The target is a GAF and ANTAR domain-containing protein from Streptomyces, and the binder is a nanobody.

Target sequence: EDFGALNFYSRRPGAFTDDSERAGVLLASHAAVALSAARTHAQMEQAVATRHQIGQAMGILMARYRIPENEAFNALRRYSQDNNVKLRDVALLVCEQGALPRP

Starting nanobody, with residues numbered straight along the chain rather than by an antibody scheme: QVQLQESGGGLVQPGGSLRLSCAASGSTSNFSGRGWYRQTPGNQRELVATIFSSGSTVYADSLKGRFTISRENAENTVYLQMNSLKPEDTAIYYCKYVTQGPTGPLLSYWGQGTQVTVSS

This is the structural model for those sequences.
């Protein structure tokens, strides 16, 4: 969901344990603000990389198995759930292997 | 450039154990994945095991339970503990490290390989 620039005061915080700690604890000083900004930037870069890898993996699966986009995504998700591997790591594995390895 | 060096291979009797090591030199990169592959003559390299930066692991079906992959991040090292070895495990074992930036290409680095022979 969209948390905006500060991410510190969601009206309905779910499992904000790490984000709330960063936002609340680190905003006490100029140094805390700088550290919070650096962590937010790293999280955004990680999210971009994850989407990139998932998209690449989906494209590989679509081409290899001649399946539509939603089926490629479902294949990644099912592998992730069945093998207890994070979705981004399944995507990396597909990018590396050119296919889903047999579980 | 990144250079990978395997060690720990050799000759072992059926039922024995070996521990393979692979260390990266010449780089400070954070690797997205580190793994082991093996190859017998006339066949393609097959995945043995991979460990990701997240700590997740994937093993080939036939090896689950006998082989364990682990890592040492401070040394950019990955290990493969191989127990209950069978003659079918005879192969050249290669380590492979991968990295990928947010929008960059997947970069793969291979070791030179280490022979594992399981023989009576």
């Amino acid at each position: 969901e969209d948390f905006g620039a500060l991410n510190f005061y969601s009206r309905r915080p779910g499992a904000f344990t790490d984000d709330s700690e960063r936002a609340g604890v680190l905003l006490a000083s100029h140094a805390a603000v700088a550290l919070s900004a650096a962590r937010t930037h790293a999280q955004m870069e990680q999210a971009v990389a994850t989407r990139h890898q998932i998209g690449q993996a989906m494209g590989i699966l679509m081409a290899r198995y001649r399946i539509p986009e939603n089926e490629a995504f479902n294949a990644l998700r099912r592998y992730s759930q069945d093998n207890n591997v994070k979705l981004r790591d399944v995507a990396l594995l597909v990018c590396e292997q050119g296919a889903l390895p047999r579980p | 450039q990144v250079q990978l060096q395997e060690s720990g291979g050799g000759l072992v009797q059926p039922g024995g154990s070996l521990r393979l090591s692979c260390a990266a030199s010449g780089s400070t990169s954070n690797f997205s994945g580190r793994g082991w592959y093996r190859q017998t003559p006339g066949n393609q390299r097959e995945l043995v095991a991979t460990i990701f930066s997240s700590g997740s692991t994937v093993y080939a079906d036939s090896l689950k339970g006998r082989f364990t992959i682990s890592r040492e991040n401070a040394e950019n090292t990955v290990y493969l503990q191989m127990n209950s070895l069978k003659p079918e495990d005879t192969a050249i074992y290669y380590c492979k490290y991968v990295t990928q930036g947010p929008t960059g290409p997947l970069l793969s680095y291979w070791g030179q390989g280490t022979q594992v022979t399981v023989s009576s």

Nobody has made or tested any of these binders; both the structures and the effects on binding are computed predictions.

As for S32W, G33L and S56T made together, the binder is predicted to end up binding much worse than the parent sequence. Ser32 and Gly33 sit in CDR1, where each only grazes the target's Leu92. Ser56, in CDR2, does more: it rests against the target's Val85 and hydrogen-bonds to its Asp89. With all three swaps in place, the model no longer gives a pose we can trust, so the new contacts can't be read. Tryptophan and leucine are much larger than the residues they replace, and crowding is a possible reason, but the mutant doesn't tell us which swap does the damage. The parent sequence stays as it is.

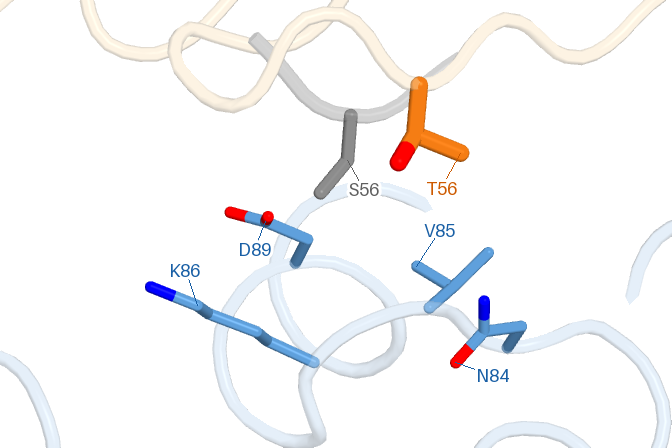
Close-up of S56T, with the old side chain in gray, the new one in orange and the target's Asn84, Val85, Lys86 and Asp89 in blue. The close-ups each come from a single predicted structure, whose polar contacts are dashed; the text follows the consensus of the predictions, so the two can differ.

Here's my read on V98I: probably no real difference in predicted affinity. Val98 is in CDR3, and in the parent sequence it lies against the target's Glu96, near the end of a helix. In the mutant, Ile98 leans on the target's Leu92 instead. Both side chains are nonpolar and close in size, which probably explains why one can stand in for the other. Since nothing is gained, the parent sequence keeps its valine.

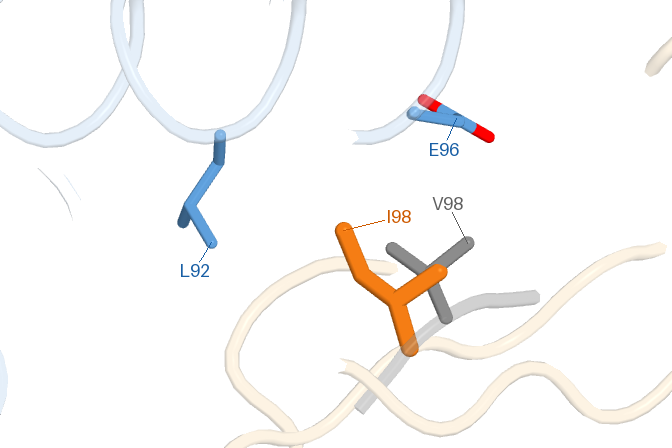
Close-up of V98I, with the target's Leu92 and Glu96.

In comparison to the parent sequence, the binder carrying L106Y shows a large predicted loss of affinity for the target. Leu106 is another CDR3 residue that lies against the target's Glu96. Once it becomes tyrosine, the predicted complex is too uncertain to say what the new side chain touches. This is a single swap, so the loss does belong to position 106. Tyrosine is bulkier than leucine and carries a polar hydroxyl, and the likeliest inference is that this spot has no room for the larger ring. Leucine stays.

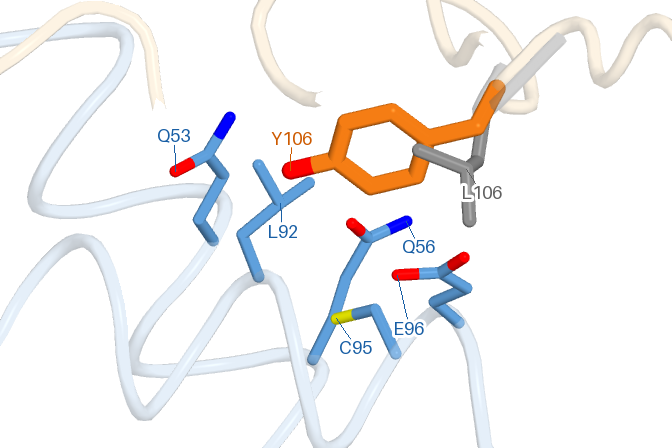
Close-up of L106Y, laid onto the parent's pose, with the target's Gln53, Gln56, Leu92, Cys95 and Glu96.

As for T103S, the binder is predicted to end up binding about as well as before. Thr103, in CDR3, makes only a glancing contact with the target's Val48, and Ser103 makes a similarly light one with His52. Elsewhere the model drops two contacts: the hydrogen bond from the binder's Ser56 to Asp89, and the packing of Val98 on Glu96. The contacts alone don't explain why those losses come at no predicted cost. The swap isn't carried forward.

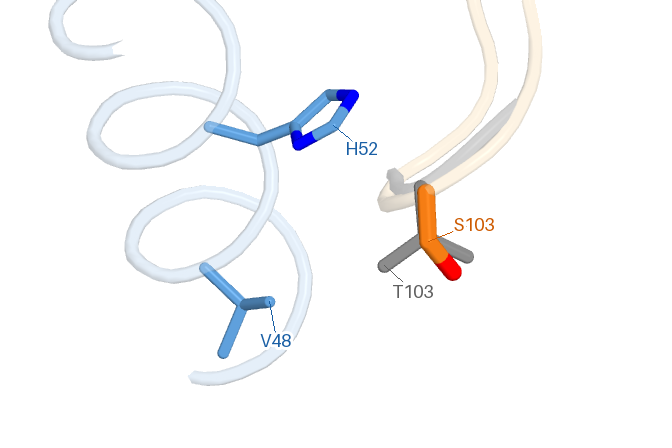
Close-up of T103S, with the target's Val48 and His52.

Here's my read on S32N, F52D and P102V as a set: probably a large loss in predicted affinity. The residue with most at stake is Phe52 in CDR2, which packs on the target's Asp89, Leu92 and Leu93. Ser32 in CDR1 and Pro102 in CDR3 touch the target only lightly. The mutant has no dependable predicted pose. Aspartate would bring a negative charge towards Asp89, which is also negative, and would give the two leucines nothing greasy to meet. That is a plausible reason, though three swaps at once leave it unproven. The parent sequence is unchanged.

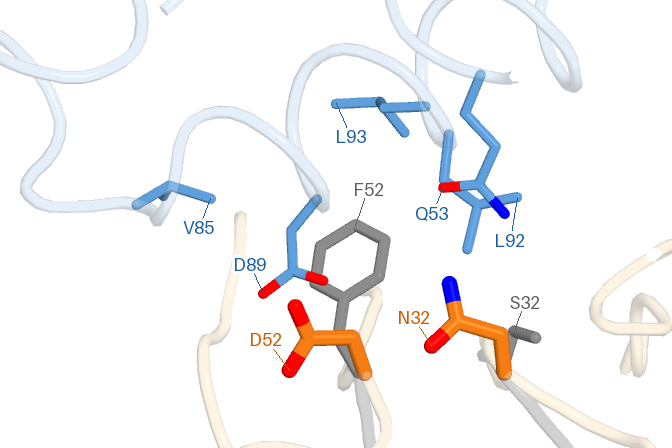
Close-up of F52D and S32N, laid onto the parent's pose, with the target's Gln53, Val85, Asp89, Leu92 and Leu93.

In comparison to the parent sequence, the binder carrying V98L shows no predicted change in affinity for the target. Leu98 keeps the packing on the target's Glu96 that Val98 has, and adds packing on Leu92. The extra contact brings no visible benefit. Together with V98I, this suggests that position 98 accepts nonpolar side chains of roughly this size without caring much which one it gets. Valine remains in the parent sequence.

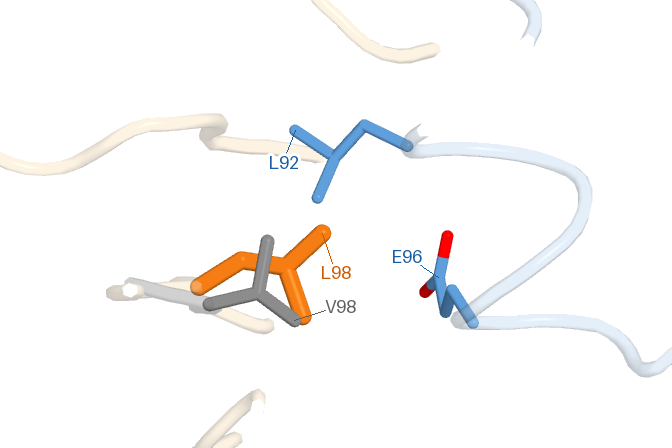
Close-up of V98L, with the target's Leu92 and Glu96.

As for S32I, F52L and Q100N combined, the binder is predicted to end up binding much worse. Two of these positions matter in the parent sequence: Phe52 packs on the target's Asp89, Leu92 and Leu93, while Gln100 in CDR3 hydrogen-bonds to the target's Gln53 and Gln56. Ser32 merely brushes Leu92. The model can't place this mutant reliably. Asparagine has the same amide group as glutamine on a shorter side chain, so it may not reach its partners, but the blame can't be divided among the three. All are dropped.

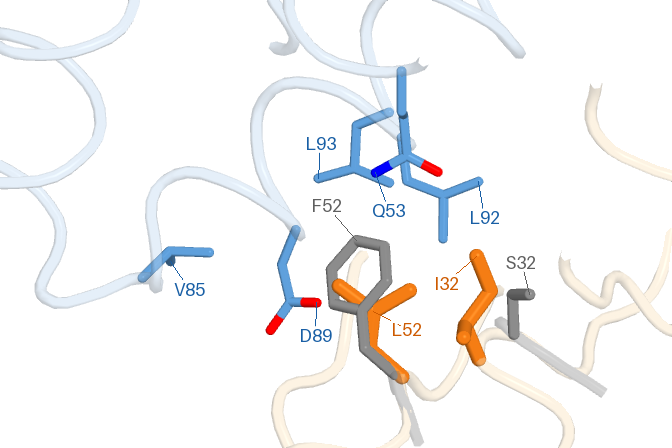
Close-up of F52L and S32I, with the target's Gln53, Val85, Asp89, Leu92 and Leu93.

Here's my read on G33A, F52N and V58Y together: probably a large loss in predicted affinity. Val58, in CDR2, packs on the target's Leu93, next to the area Phe52 covers. Gly33 has only a faint contact with Leu92. After the swaps, no pose stands out as believable. Asparagine is polar and has no aromatic ring, a poor match for the leucines Phe52 leans on, and that may be part of the trouble. What tyrosine does at position 58 can't be judged from this mutant. The parent sequence carries on unaltered.

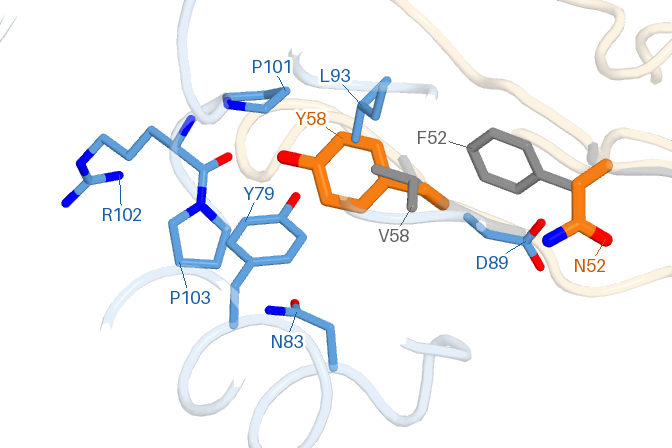
Close-up of V58Y and F52N, laid onto the parent's pose, with the target's Tyr79, Asn83, Asp89, Leu93, Pro101, Arg102 and Pro103.

In comparison to the parent sequence, the binder carrying S56A, V58G and L106F shows a large predicted loss of affinity for the target. All three positions touch the target in the parent: Ser56 at Val85 and Asp89, Val58 at Leu93, and Leu106 at Glu96. The mutant's predicted structure is too unsure to show what replaces them. Alanine has no hydroxyl to hydrogen-bond with and glycine has no side chain to pack, so lost contacts are a reasonable guess. The individual shares remain unknown, and none of the swaps is kept.

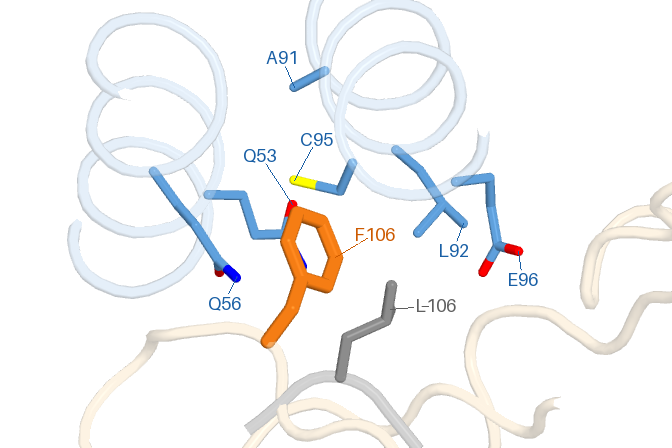
Close-up of L106F, with the target's Gln53, Gln56, Ala91, Leu92, Cys95 and Glu96.

As for S56N, the binder is predicted to end up binding much worse. Here the swap is alone, so the result speaks directly about position 56. Ser56 packs on the target's Val85, in a loop, and hydrogen-bonds to Asp89, in a helix. Asparagine can also hydrogen-bond, yet the model finds no convincing arrangement for it. Its side chain is larger than serine's, and perhaps that extra size doesn't fit. Serine is retained.

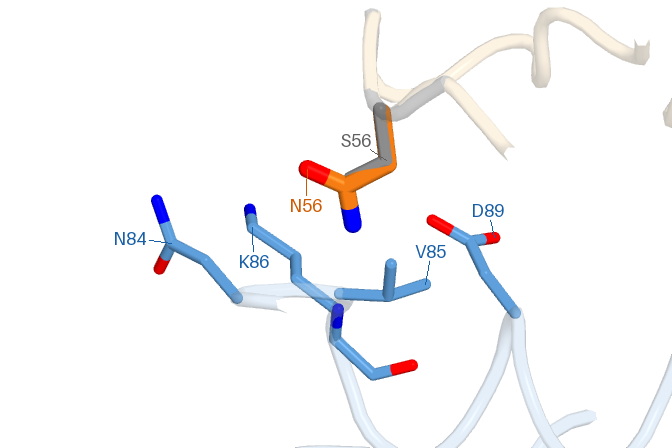
Close-up of S56N, laid onto the parent's pose, with the target's Asn84, Val85, Lys86 and Asp89.

Here's my read on K96N: probably a large loss in predicted affinity. The binder's Lys96, in CDR3, forms a salt bridge with the target's Glu96 and packs against it. Asparagine is polar but uncharged, so it can't form that salt bridge, and the predicted complex loses its definition. The lost positive charge is the most natural explanation, and as a lone swap this is fairly clean evidence for it. Lysine stays in the parent sequence.

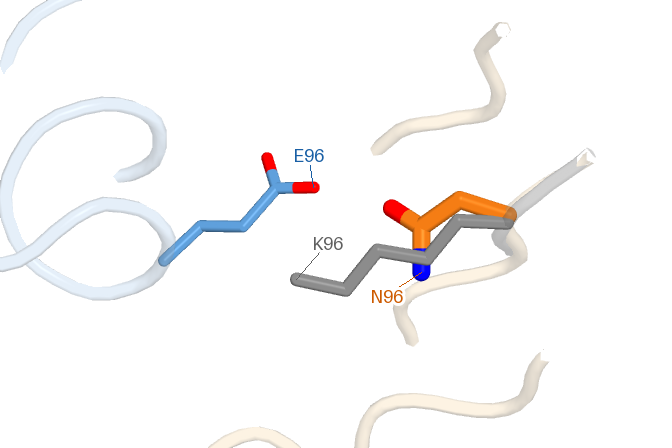
Close-up of K96N, laid onto the parent's pose, with the target's Glu96.

In comparison to the parent sequence, the binder carrying S54T, S56R and V98L shows a large predicted loss of affinity for the target. Ser54 and Ser56, both in CDR2, each hydrogen-bond to the target's Asp89; Ser54 also packs on Lys86 and Ser56 on Val85. No reliable pose comes out of the model. V98L makes no difference by itself, so suspicion falls on the two serine positions. Arginine is far larger than serine and might crowd the site, but its effect can't be separated from threonine's. The parent sequence is unchanged.

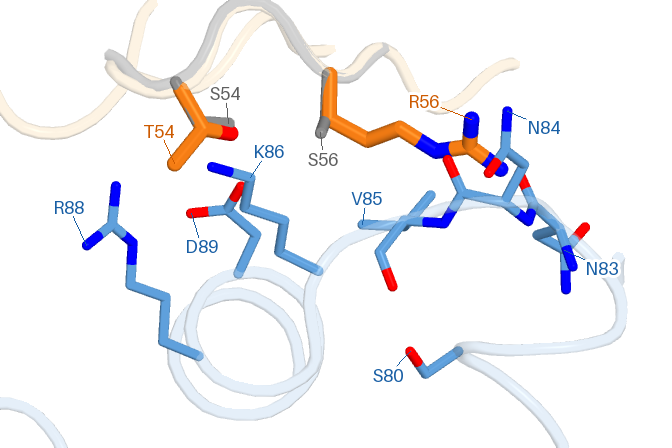
Close-up of S56R and S54T, laid onto the parent's pose, with the target's Ser80, Asn83, Asn84, Val85, Lys86, Arg88 and Asp89.

As for S54G, the binder is predicted to end up binding worse, though the drop is smaller than for S56N or K96N. Ser54 packs on the target's Lys86 and hydrogen-bonds to Asp89, whereas Gly54 holds no steady contact with the target. The neighboring Ser56 also loses its packing on Val85 and its hydrogen bond to Asp89. Glycine has no side chain to offer, which probably accounts for the contacts lost at position 54 itself. Serine is kept.

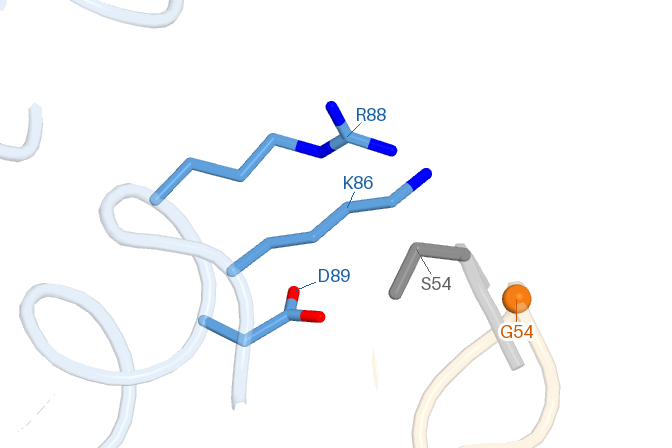
Close-up of S54G, with the target's Lys86, Arg88 and Asp89.

Here's my read on R34M, P102R and T103S as a group: probably a loss in predicted affinity. None of these positions does much in the parent sequence. Arg34 in CDR1 has no steady contact with the target, Pro102 touches Glu45, Val48, Ala49 and His52 lightly, and Thr103 grazes Val48. The mutant's pose isn't clear enough to interpret. T103S is neutral alone, which points towards R34M, P102R or the combination, but the contacts don't say why. Nothing is carried forward.

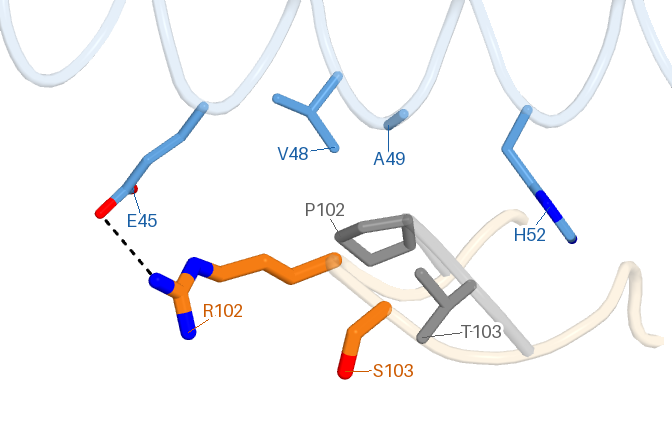
Close-up of P102R and T103S, with the target's Glu45, Val48, Ala49 and His52.

In comparison to the parent sequence, the binder carrying V58W shows a large predicted gain in affinity for the target. Val58 packs only on the target's Leu93. Trp58 keeps that contact, adds packing on Val85, Pro101 and Pro103, and hydrogen-bonds to Tyr79. Phe52 also picks up packing on Val85. A large aromatic side chain simply has more surface to lay against these mostly nonpolar neighbors, and that is the likely source of the gain. V58W becomes part of the parent sequence, and every later mutant is built on it.

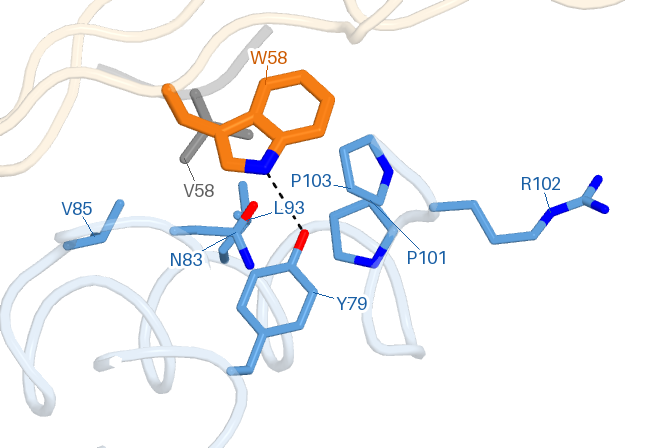
Close-up of V58W, with the target's Tyr79, Asn83, Val85, Leu93, Pro101, Arg102 and Pro103.

As for S56H, V98Y and P102Y together, the binder is predicted to end up binding much worse than the new parent sequence. In that parent, Ser56 still packs on the target's Val85 and hydrogen-bonds to Asp89, Val98 packs on Leu92 and Glu96, and Pro102 packs on Ala49. The mutant gives no pose worth reading. All three replacements are rings bulkier than what they replace, so crowding is a fair suspicion, though no single swap can be singled out. The parent sequence, with Trp58, remains.

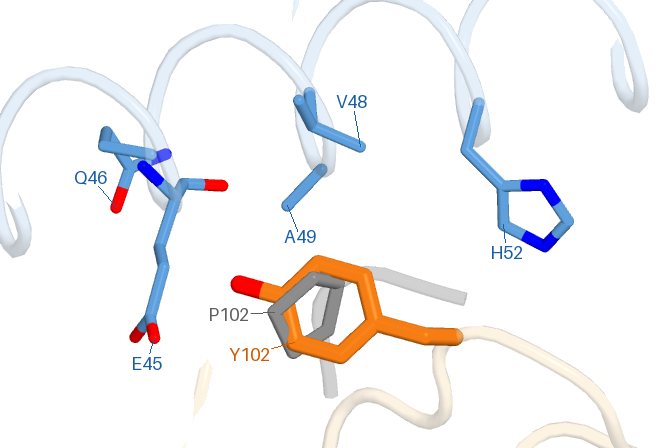
Close-up of P102Y, laid onto the parent's pose, with the target's Glu45, Gln46, Val48, Ala49 and His52.

Here's my read on S54E, W58I and Q100Y combined: probably a large loss in predicted affinity. The parent sequence has a lot to lose here: Ser54's hydrogen bond to the target's Asp89, the broad contacts of Trp58, and Gln100's hydrogen bonds to Gln53 and Gln56. The model doesn't settle on a credible complex. Glutamate would put a negative charge near Asp89, and isoleucine lacks tryptophan's aromatic surface. Either could hurt, but the mutant doesn't separate them. The parent sequence stays put.

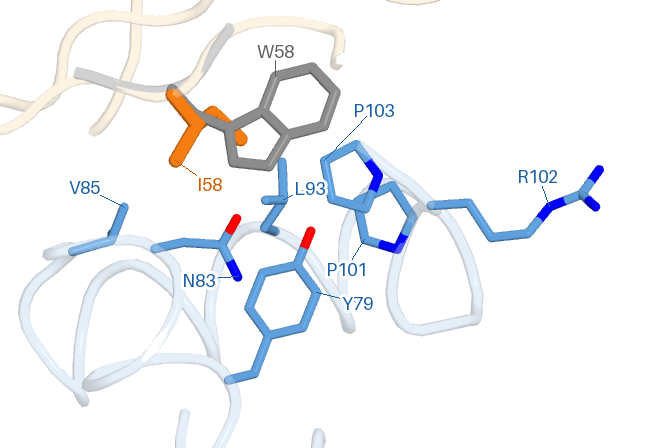
Close-up of W58I, laid onto the parent's pose, with the target's Tyr79, Asn83, Val85, Leu93, Pro101, Arg102 and Pro103.

In comparison to the parent sequence, the binder carrying T57I, Q100R and S108K shows a predicted gain in affinity for the target. Ile57, in CDR2, touches Asn83, Asn84 and Val85 only lightly, much as Thr57 grazes Val85. Arg100 keeps the hydrogen bonds to the target's Gln53 and Gln56. The clearest change is in CDR3: Ser108 has no steady contact, while Lys108 packs on Glu96 and hydrogen-bonds to its backbone. Elsewhere, Ser56 gains a hydrogen bond to the backbone of Lys86 and Leu106 gains packing on Leu92, while Pro102 loses its packing on Ala49. A positive lysine suits a negative glutamate, so S108K may well contribute, but the gain belongs to the three swaps jointly. All three join V58W in the parent sequence.

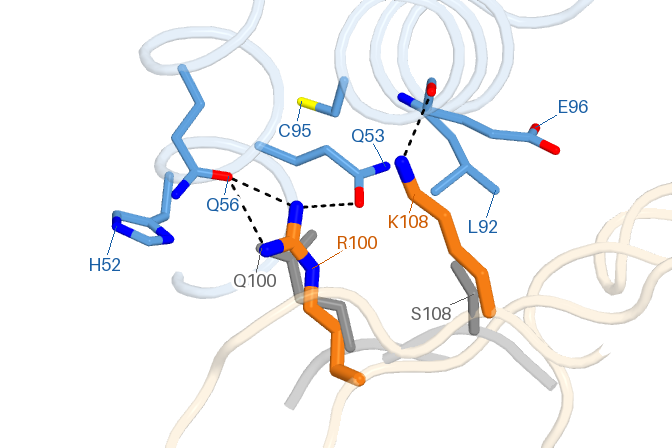
Close-up of Q100R and S108K, with the target's His52, Gln53, Gln56, Leu92, Cys95 and Glu96.

As for F52L, the binder is predicted to end up binding much worse. Phe52 packs on the target's Val85, Asp89, Leu92 and Leu93, and with leucine in its place the model loses any firm idea of the complex. Leucine is nonpolar too, so greasiness alone doesn't seem to be enough; the missing aromatic ring and its larger surface are the probable reason. The parent sequence keeps its phenylalanine.

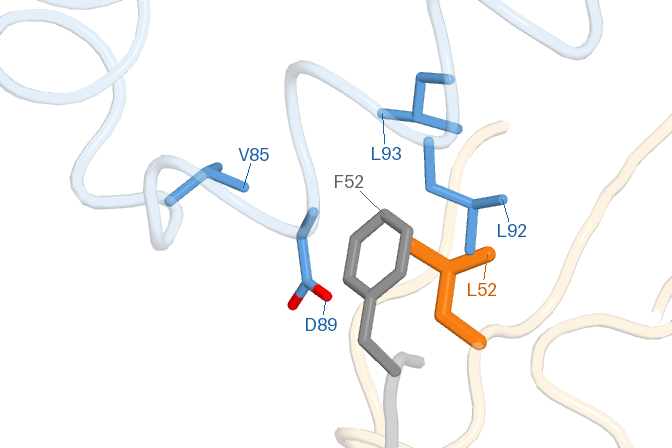
Close-up of F52L, with the target's Val85, Asp89, Leu92 and Leu93.

The best design is therefore the one carrying T57I, V58W, Q100R and S108K, with a large predicted gain over the starting nanobody: QVQLQESGGGLVQPGGSLRLSCAASGSTSNFSGRGWYRQTPGNQRELVATIFSSGSIWYADSLKGRFTISRENAENTVYLQMNSLKPEDTAIYYCKYVTRGPTGPLLKYWGQGTQVTVSS

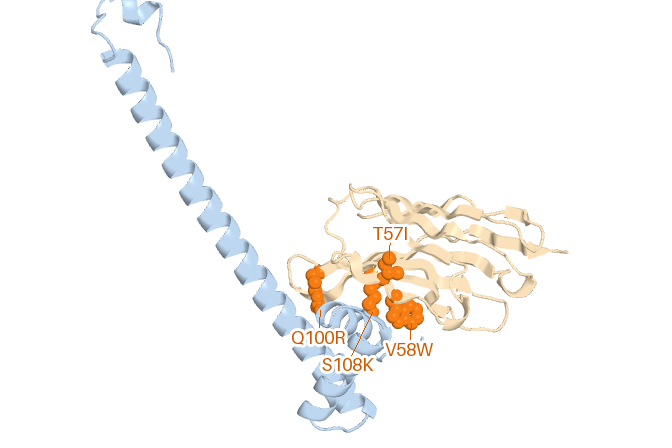
The whole final complex, with the target in pale blue, the binder in pale orange and the side chains that differ from the start as orange spheres.

What does this target want from a binder? The predictions favor a broad aromatic surface from CDR2. Position 58 does best with tryptophan, which spans Tyr79, Val85, Leu93 and the prolines at 101 and 103. Tyrosine, glycine and isoleucine appear there only in failing combinations, so they aren't judged singly. Position 52 favors phenylalanine against Val85, Asp89, Leu92 and Leu93. Leucine fails there by itself, while aspartate and asparagine appear only in losing groups.

Beside that surface, the predictions favor small serines at 54 and 56, both hydrogen-bonded to the target's Asp89. Glycine at 54 and asparagine at 56 each lose on their own. The other replacements tried at these two positions also sit in losing mutants, but always with company.

In CDR3, the target's Glu96 favors positive charge. Lys96 is well supported, because removing its charge costs a great deal in the predictions. Lys108 looks helpful on its contacts, but it arrives with two other swaps. Position 100 seems to call for a side chain that can hydrogen-bond to Gln53 and Gln56. Glutamine and arginine both do so, though whether arginine is better remains open. Position 106 favors leucine over tyrosine, and position 98 takes valine, isoleucine or leucine about equally well.

The main things to avoid, then, are trimming the aromatic residue at 52, neutralizing Lys96, enlarging Ser56 to asparagine, stripping Ser54 to glycine and putting a tyrosine at 106. Tyr37, which hydrogen-bonds to the target's Glu96 and Gln97, and Asp61, which packs on Pro103, are part of the final predicted interface but are never varied, so their importance is untested even in the computation.